# Mutating a minibinder against a HAD-IA family hydrolase

The target is a HAD-IA family hydrolase from Eubacteriaceae.

Target sequence: MSEIKGVVFDMDGVIIDSEPTHFECNIRTLMDFNVISTYSDFEKYVGVADHVMWASIISENNLDTTVEKIIEKQDQHREILFKKESIKAVDGTINLIKLLSEKKYKIGLASSSPRNFINMILKELEISKYFDAVVSGNEVVRSKPEPDIYIKAASQIGVEPRLCVAIEDAKNGVHAAKSAGMFTIGFKNVNSGNQDLSSAHKIIYHMNEVMEILFP

Starting binder sequence: QEYSEEEARKEFQKLLDEFKDDPDIDTNIDIESVDVDYLQTNLKIFENLEPEEKRELLKKFIKIAKKQ

Predicted structure:
Amino acid sequence: MSEIKGVVFDMDGVIIDSEPTHFECNIRTLMDFNVISTYSDFEKYVGVADHVMWASIISENNLDTTVEKIIEKQDQHREILFKKESIKAVDGTINLIKLLSEKKYKIGLASSSPRNFINMILKELEISKYFDAVVSGNEVVRSKPEPDIYIKAASQIGVEPRLCVAIEDAKNGVHAAKSAGMFTIGFKNVNSGNQDLSSAHKIIYHMNEVMEILFP
Amino acid sequence: QEYSEEEARKEFQKLLDEFKDDPDIDTNIDIESVDVDYLQTNLKIFENLEPEEKRELLKKFIKIAKKQ
Repeated sequence: MSEIKGVVFDMDGVIIDSEPTHFECNIRTLMDFNVISTYSDFEKYVGVADHVMWASIISENNLDTTVEKIIEKQDQHREILFKKESIKAVDGTINLIKLLSEKKYKIGLASSSPRNFINMILKELEISKYFDAVVSGNEVVRSKPEPDIYIKAASQIGVEPRLCVAIEDAKNGVHAAKSAGMFTIGFKNVNSGNQDLSSAHKIIYHMNEVMEILFP
Repeated sequence: QEYSEEEARKEFQKLLDEFKDDPDIDTNIDIESVDVDYLQTNLKIFENLEPEEKRELLKKFIKIAKKQ
């Protein structure tokens, strides 16, 4: 790990403890389209861009609607549910970001969320200034588990993927980061559903373990 | 909160009873016929809702569950 020059963060489940809120948002959205659902119905979509998820759900349920119409409703629920008072940082992540910046690492963000939502979160947590690059899932061709978002994040922070560490909480994200050629840390977040992180190079249970991996 | 299957049905029945006199909510639903995972999920959602928001979401849930 002595050669690592970049760290690329996922946002949901890594920076903010947000997956339960996204699950609730999606469950409410499906009710608007006359389908009741469960948290487990959405576990396989953790880390997947909204348009890919909804296209799959429309097909599986034969819904008489479009991805665009569902996302419009989802955005309305997201705004309500993610009001300022519901934003919770993952314990230790903000301190980790500050330490990495102090140590001159290049810091990227690779999130399947829309850019305006990402910007709102980073502003609310007052951490926008630490990121050398931010990539939204809407700005890449293929969603996680494809590597596109991590390749773009590495390029934008100016660091080759093999010199980057990625931090992910979801199976799809771990696969994306590994396929990009990054050393991948799987963060076991109990709130992200039952995620299979076994393909990660390391599994951690708290963000304070990351510095031990970088500086053994 | 984790709800056992029996706890989920009991708590959901209490929720229905809370609104039994509301003319806009049809609480005549056979909750034994609803998959418990749906009850457990929606109980978690309802726990911290304001009363009017809880009311509107419960109304949607019941309408959908009766169709299925």

All structures and binding effects described here are computed predictions, not laboratory measurements.

## 1. Thr41Ser and Lys60Asp

Q: Binder Thr41, in helix 2, rests against target Thr38 and Tyr39, while Lys60, in helix 3, forms a salt bridge with target Asp32. What do Thr41Ser and Lys60Asp do?

A: The mutant scores below the starting design and cannot be placed reliably on the target. Aspartate may repel Asp32, though threonine's lost methyl group could also matter.

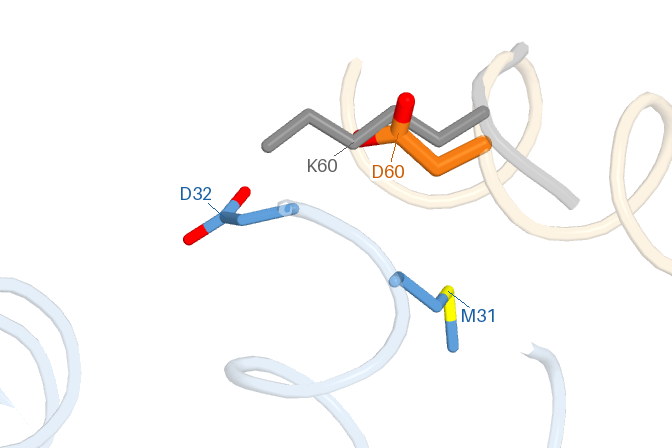
Lys60Asp overlaid on the earlier pose, with the old side chain gray, the new one orange, and target Met31 and Asp32 blue. Dashes in these pictures mark polar contacts in a single prediction; a bond that most other predictions lack is treated as absent in the text.

## 2. Tyr38Gln and Thr41Ile

Q: In binder helix 2, Tyr38 covers target loop residues Ile36, Ser37 and Thr38, and Thr41 meets target Thr38 and Tyr39. How do Tyr38Gln and Thr41Ile fare?

A: Together they are expected to hurt. The binder's placement becomes uncertain, perhaps because isoleucine adds bulk and removes a hydroxyl, but neither mutation is tested alone.

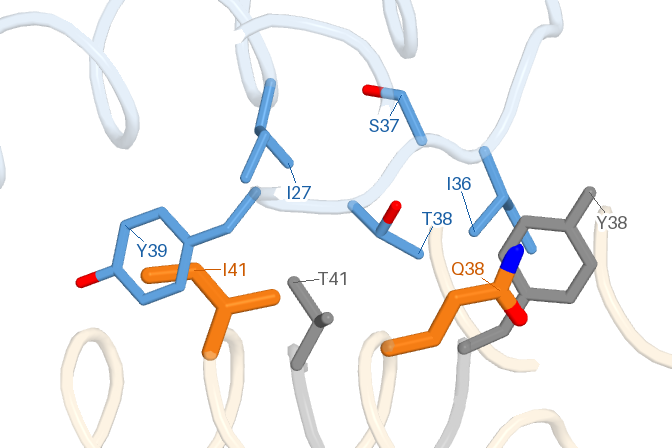
Tyr38Gln and Thr41Ile with target Ile27, Ile36, Ser37, Thr38 and Tyr39.

## 3. Asn42Gln

Q: Binder Asn42, in helix 2, only grazes target Met31 and Ser37. What follows from Asn42Gln?

A: It scores far above the start and becomes the best design so far. Gln42 merely brushes target Ile27 and Met31, but binder Thr41 gains contact with Ile27, and binder Lys60 with Met31. The longer side chain may let both binder helices settle against this hydrophobic patch.

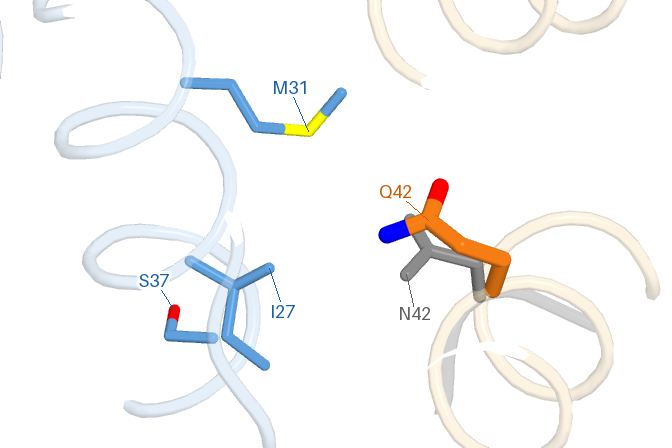
Asn42Gln with target Ile27, Met31 and Ser37.

## 4. Leu49Lys and Glu53His

Q: Binder loop residue Leu49 lightly touches target Glu24 and Arg28, and Glu53, in helix 3, forms a salt bridge with target Lys84. What about Leu49Lys with Glu53His?

A: This mutant scores far below the best design so far, with no dependable bound arrangement. Losing the salt bridge or bringing lysine near Arg28 could be responsible.

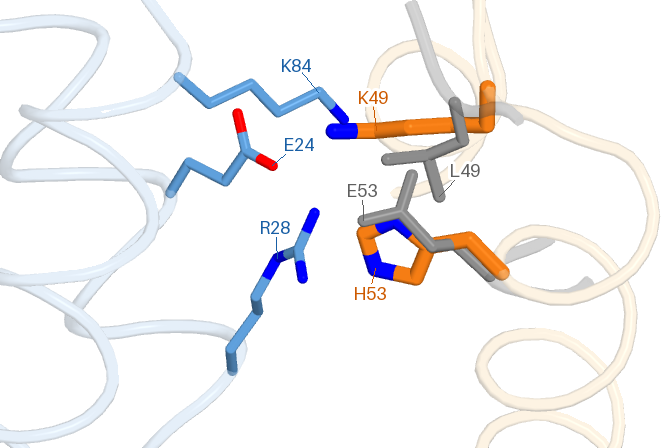
Leu49Lys and Glu53His overlaid on the earlier pose, with target Glu24, Arg28 and Lys84.

## 5. Phe61Gln

Q: Binder Phe61, in helix 3, lies against target Ile36. What does Phe61Gln do?

A: It is expected to hurt badly, and the prediction no longer settles on a complex. A polar amide is probably a poor partner for hydrophobic Ile36.

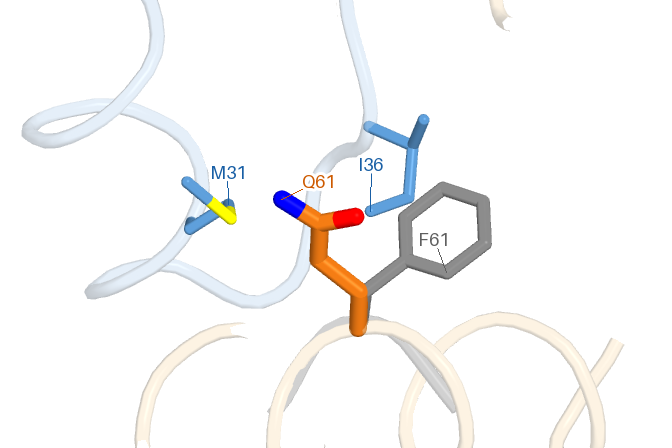
Phe61Gln with target Met31 and Ile36.

## 6. Lys44Ile and Asn48Asp

Q: In binder helix 2, Lys44 leans on target Tyr39, while Asn48 has no lasting target contact. How do Lys44Ile and Asn48Asp compare?

A: The pair scores below the best design so far. Ile44 still meets Tyr39 and Asp48 finds no steady partner, so the contacts do not explain the decline.

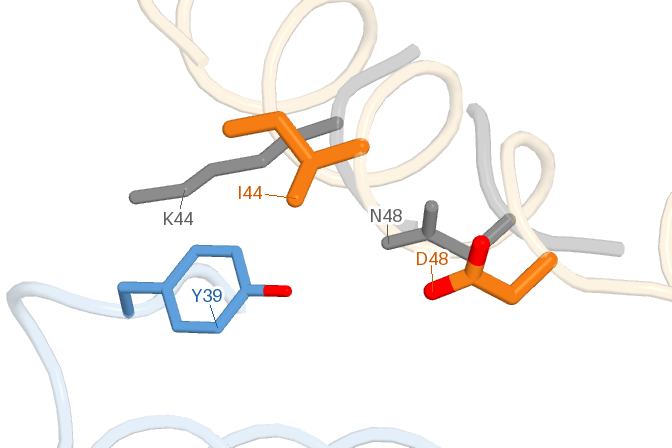
Lys44Ile and Asn48Asp with target Tyr39.

## 7. Tyr38Glu and Asn48Arg

Q: Binder Tyr38 spans target Ile36, Ser37 and Thr38, and binder Asn48 lacks a regular partner. What comes of Tyr38Glu with Asn48Arg?

A: The mutant scores about level with the best design so far and is not kept. Glu38 retains only Ile36, while Arg48 forms salt bridges with target Glu24 and Glu85. Binder Thr41 gains a hydrogen bond to the target's Tyr39 backbone, and binder Phe61 reaches target Met31. Gains and losses may cancel, or the new contacts may add little.

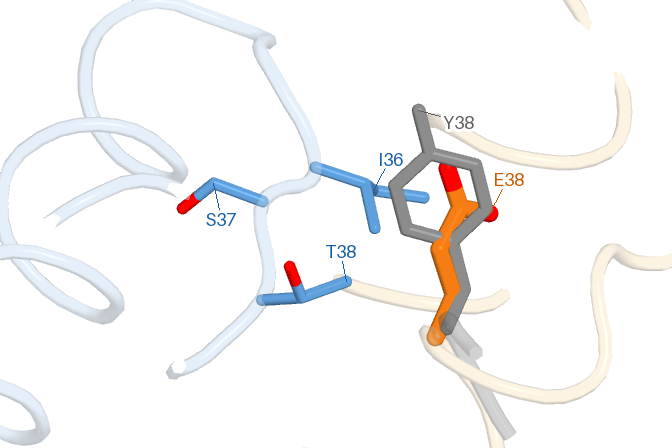
Tyr38Glu with target Ile36, Ser37 and Thr38.

## 8. Asp37Glu and Tyr38Glu

Q: Binder Asp37, in helix 2, just reaches target Thr38, and binder Tyr38 lies along target Ile36 through Thr38. What comes of Asp37Glu with Tyr38Glu?

A: The pair is expected to help, and both mutations are carried forward. Glu37 rests against target Thr38 and hydrogen-bonds to it and to target Ser40, while Glu38 keeps only Ile36. Glutamate's extra reach at position 37 plausibly suits these hydroxyl-bearing residues, although that mutation is never tested alone.

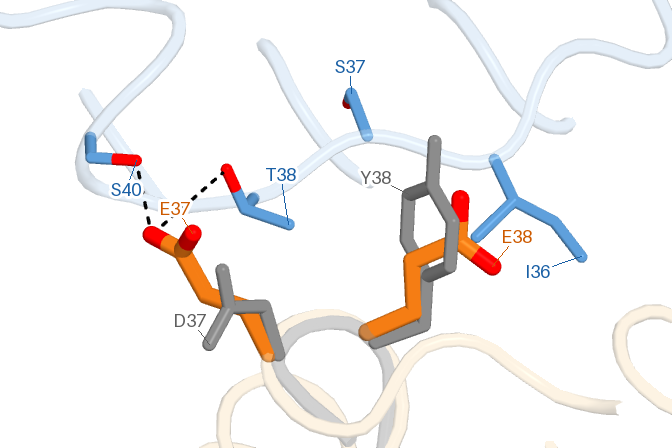
Asp37Glu and Tyr38Glu with target Ile36, Ser37, Thr38 and Ser40.

## 9. Glu38Phe and Glu53Asp

Q: Binder Glu38 touches target Ile36, and binder Glu53 now has no stable target contact. What happens with Glu38Phe and Glu53Asp?

A: They score far below the best design so far, leaving the binding position unresolved. Aromatic tyrosine fits position 38 in earlier designs, so ring size alone is an unlikely explanation, and Glu53Asp may contribute.

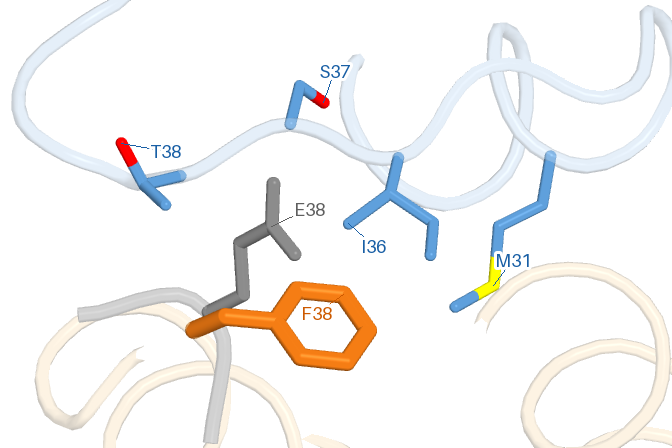
Glu38Phe with target Met31, Ile36, Ser37 and Thr38.

## 10. Ile45Gln

Q: Binder Ile45, in helix 2, sits against Glu24 and Ile27 on a target helix. How does Ile45Gln fare?

A: This mutation is expected to hurt greatly. Gln45 touches the same residues, so the likely cost is chemical: a polar amide now lies against hydrophobic Ile27.

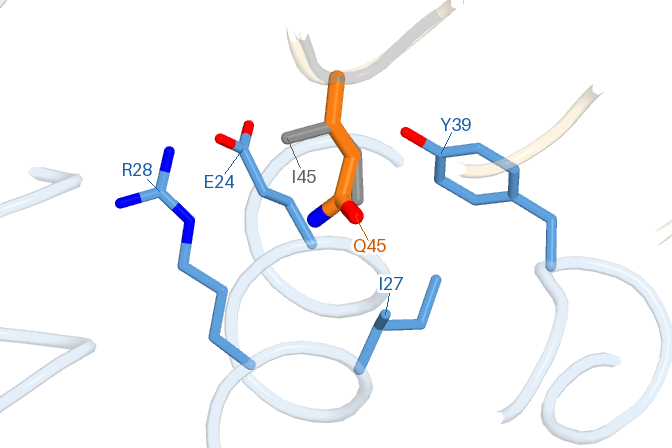
Ile45Gln with target Glu24, Ile27, Arg28 and Tyr39.

## 11. Phe61Val

Q: Binder Phe61 now contacts both Met31 and Ile36 of the target. What does Phe61Val change?

A: The mutant scores below the best design so far. Valine keeps both contacts, but probably fills the space less completely than the ring.

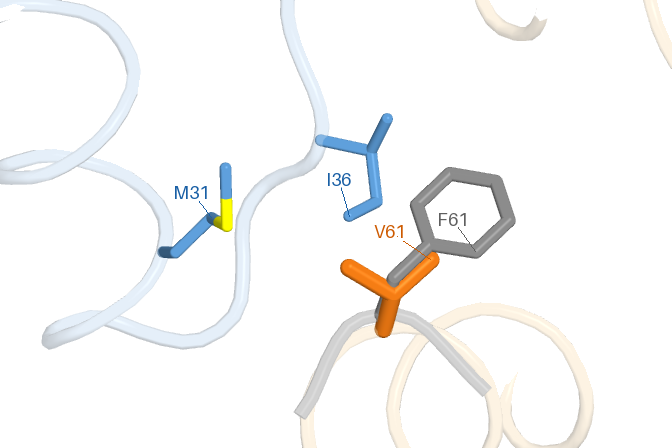
Phe61Val with target Met31 and Ile36.

## 12. Glu53Lys and Phe61Arg

Q: Binder Glu53 has no consistent partner, while binder Phe61 meets target Met31 and Ile36. What do Glu53Lys and Phe61Arg do?

A: They are expected to hurt severely, and no trustworthy complex emerges. A charge at position 61 probably suits this hydrophobic surface poorly, though the charge reversal at 53 may share the blame.

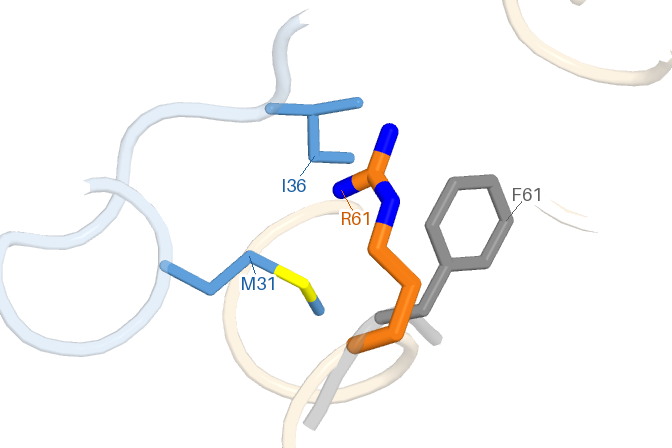
Phe61Arg overlaid on the earlier pose, with target Met31 and Ile36.

## 13. Ile64Leu

Q: Binder Ile64, in helix 3, nestles against target Met31, Asn34 and Ile36. What is the effect of Ile64Leu?

A: It scores about the same as the best design so far, so isoleucine stays. Leucine makes the same contacts, suggesting that either hydrophobic shape fits.

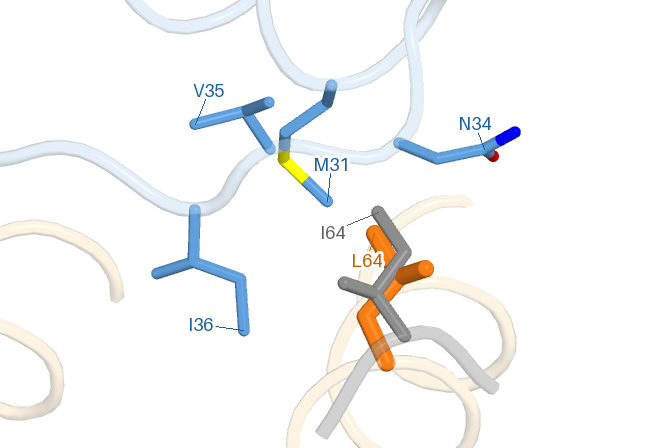
Ile64Leu with target Met31, Asn34, Val35 and Ile36.

## 14. Glu38Leu and Thr41Leu

Q: Binder Glu38 touches target Ile36. Binder Thr41 contacts target Ile27, Thr38 and Tyr39, and hydrogen-bonds to the Tyr39 backbone. How do Glu38Leu and Thr41Leu fare?

A: The pair scores far below the best design so far, and its placement is doubtful. Leu41 lacks the hydrogen-bonding hydroxyl and may crowd the site, but its effect cannot be separated from that of Leu38.

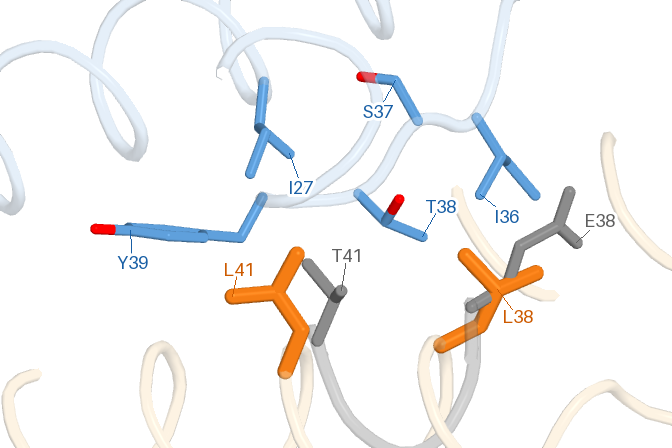
Glu38Leu and Thr41Leu with target Ile27, Ile36, Ser37, Thr38 and Tyr39.

## 15. Thr41Ser and Leu57Arg

Q: Binder Thr41 sits among target Ile27, Thr38 and Tyr39, and Leu57, in binder helix 3, rests on target Met31. What about Thr41Ser with Leu57Arg?

A: The combination is expected to hurt. Ser41 keeps the backbone hydrogen bond but loses Ile27, while Arg57 still touches Met31. Elsewhere in the binder, Glu37 loses its hydrogen bond to target Thr38, Lys60 its salt bridge with target Asp32, and Ile64 its contact with Met31. Either mutation could be shifting the interface.

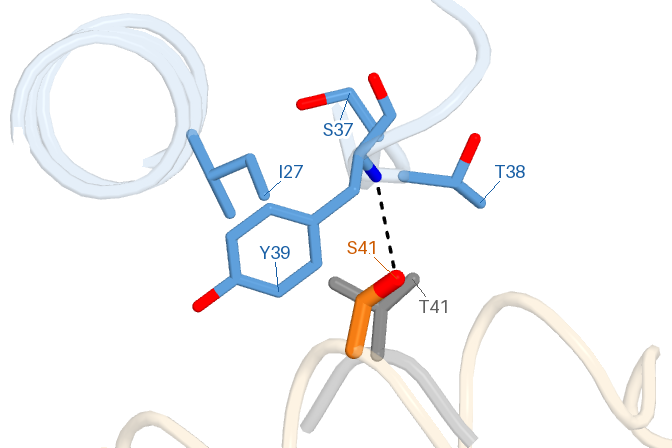
Thr41Ser with target Ile27, Ser37, Thr38 and Tyr39.

## 16. Leu15Val and Gln42Met

Q: Binder Leu15, in helix 1, makes no sustained target contact, and binder Gln42 skims target Ile27 and Met31. What do Leu15Val and Gln42Met do?

A: The mutant scores above the best design so far, and both mutations are kept. Met42 settles against Met31, while Val15 still has no steady contact. Added hydrophobic packing is a plausible reason, though Val15 could contribute indirectly.

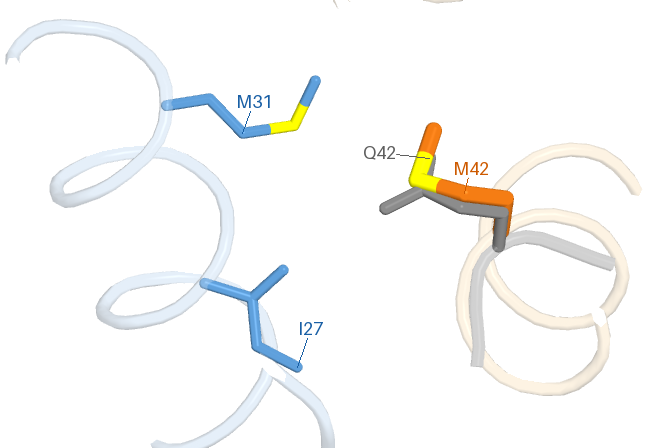
Gln42Met with target Ile27 and Met31.

## What the predictions favor

The best design overall carries Leu15Val, Asp37Glu, Tyr38Glu and Asn42Met (by way of glutamine). It scores far above the start, and its interface is predicted with confidence.

Final binder sequence: QEYSEEEARKEFQKVLDEFKDDPDIDTNIDIESVDVEELQTMLKIFENLEPEEKRELLKKFIKIAKKQ

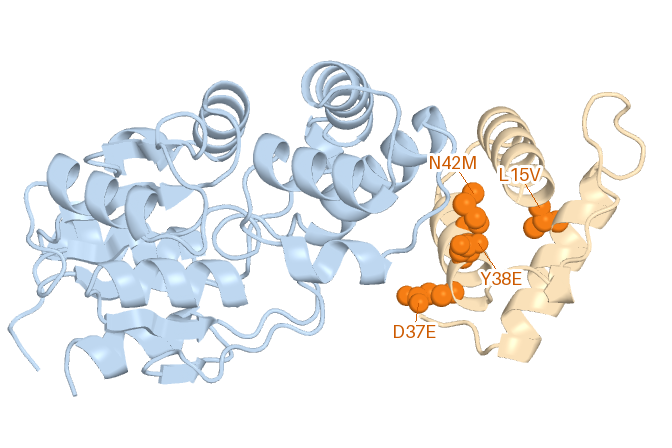
The whole final complex, with the target pale blue, the binder pale orange, and side chains that differ from the start as orange spheres.

The predictions favor hydrophobic cover for target Ile27, Met31 and Ile36. The binder supplies it with Met42 and Ile45 on helix 2, and with Leu57, a large ring at 61, and isoleucine or leucine at 64 on helix 3. Binder Thr41 appears to suit the patch's edge, being small and offering both a methyl and a hydroxyl.

Around this core, the favored binder has Glu37 hydrogen-bonding to target Thr38 and Ser40, Glu38 against the target loop, Lys44 along target Tyr39, and Lys60 paired with target Asp32.

The predictions most clearly disfavor polar glutamine at binder position 45 or 61, and the smaller valine at 61. Paired mutations also suggest, less firmly, avoiding replacements for Thr41, an acid at 60, and arginine at 57 or 61.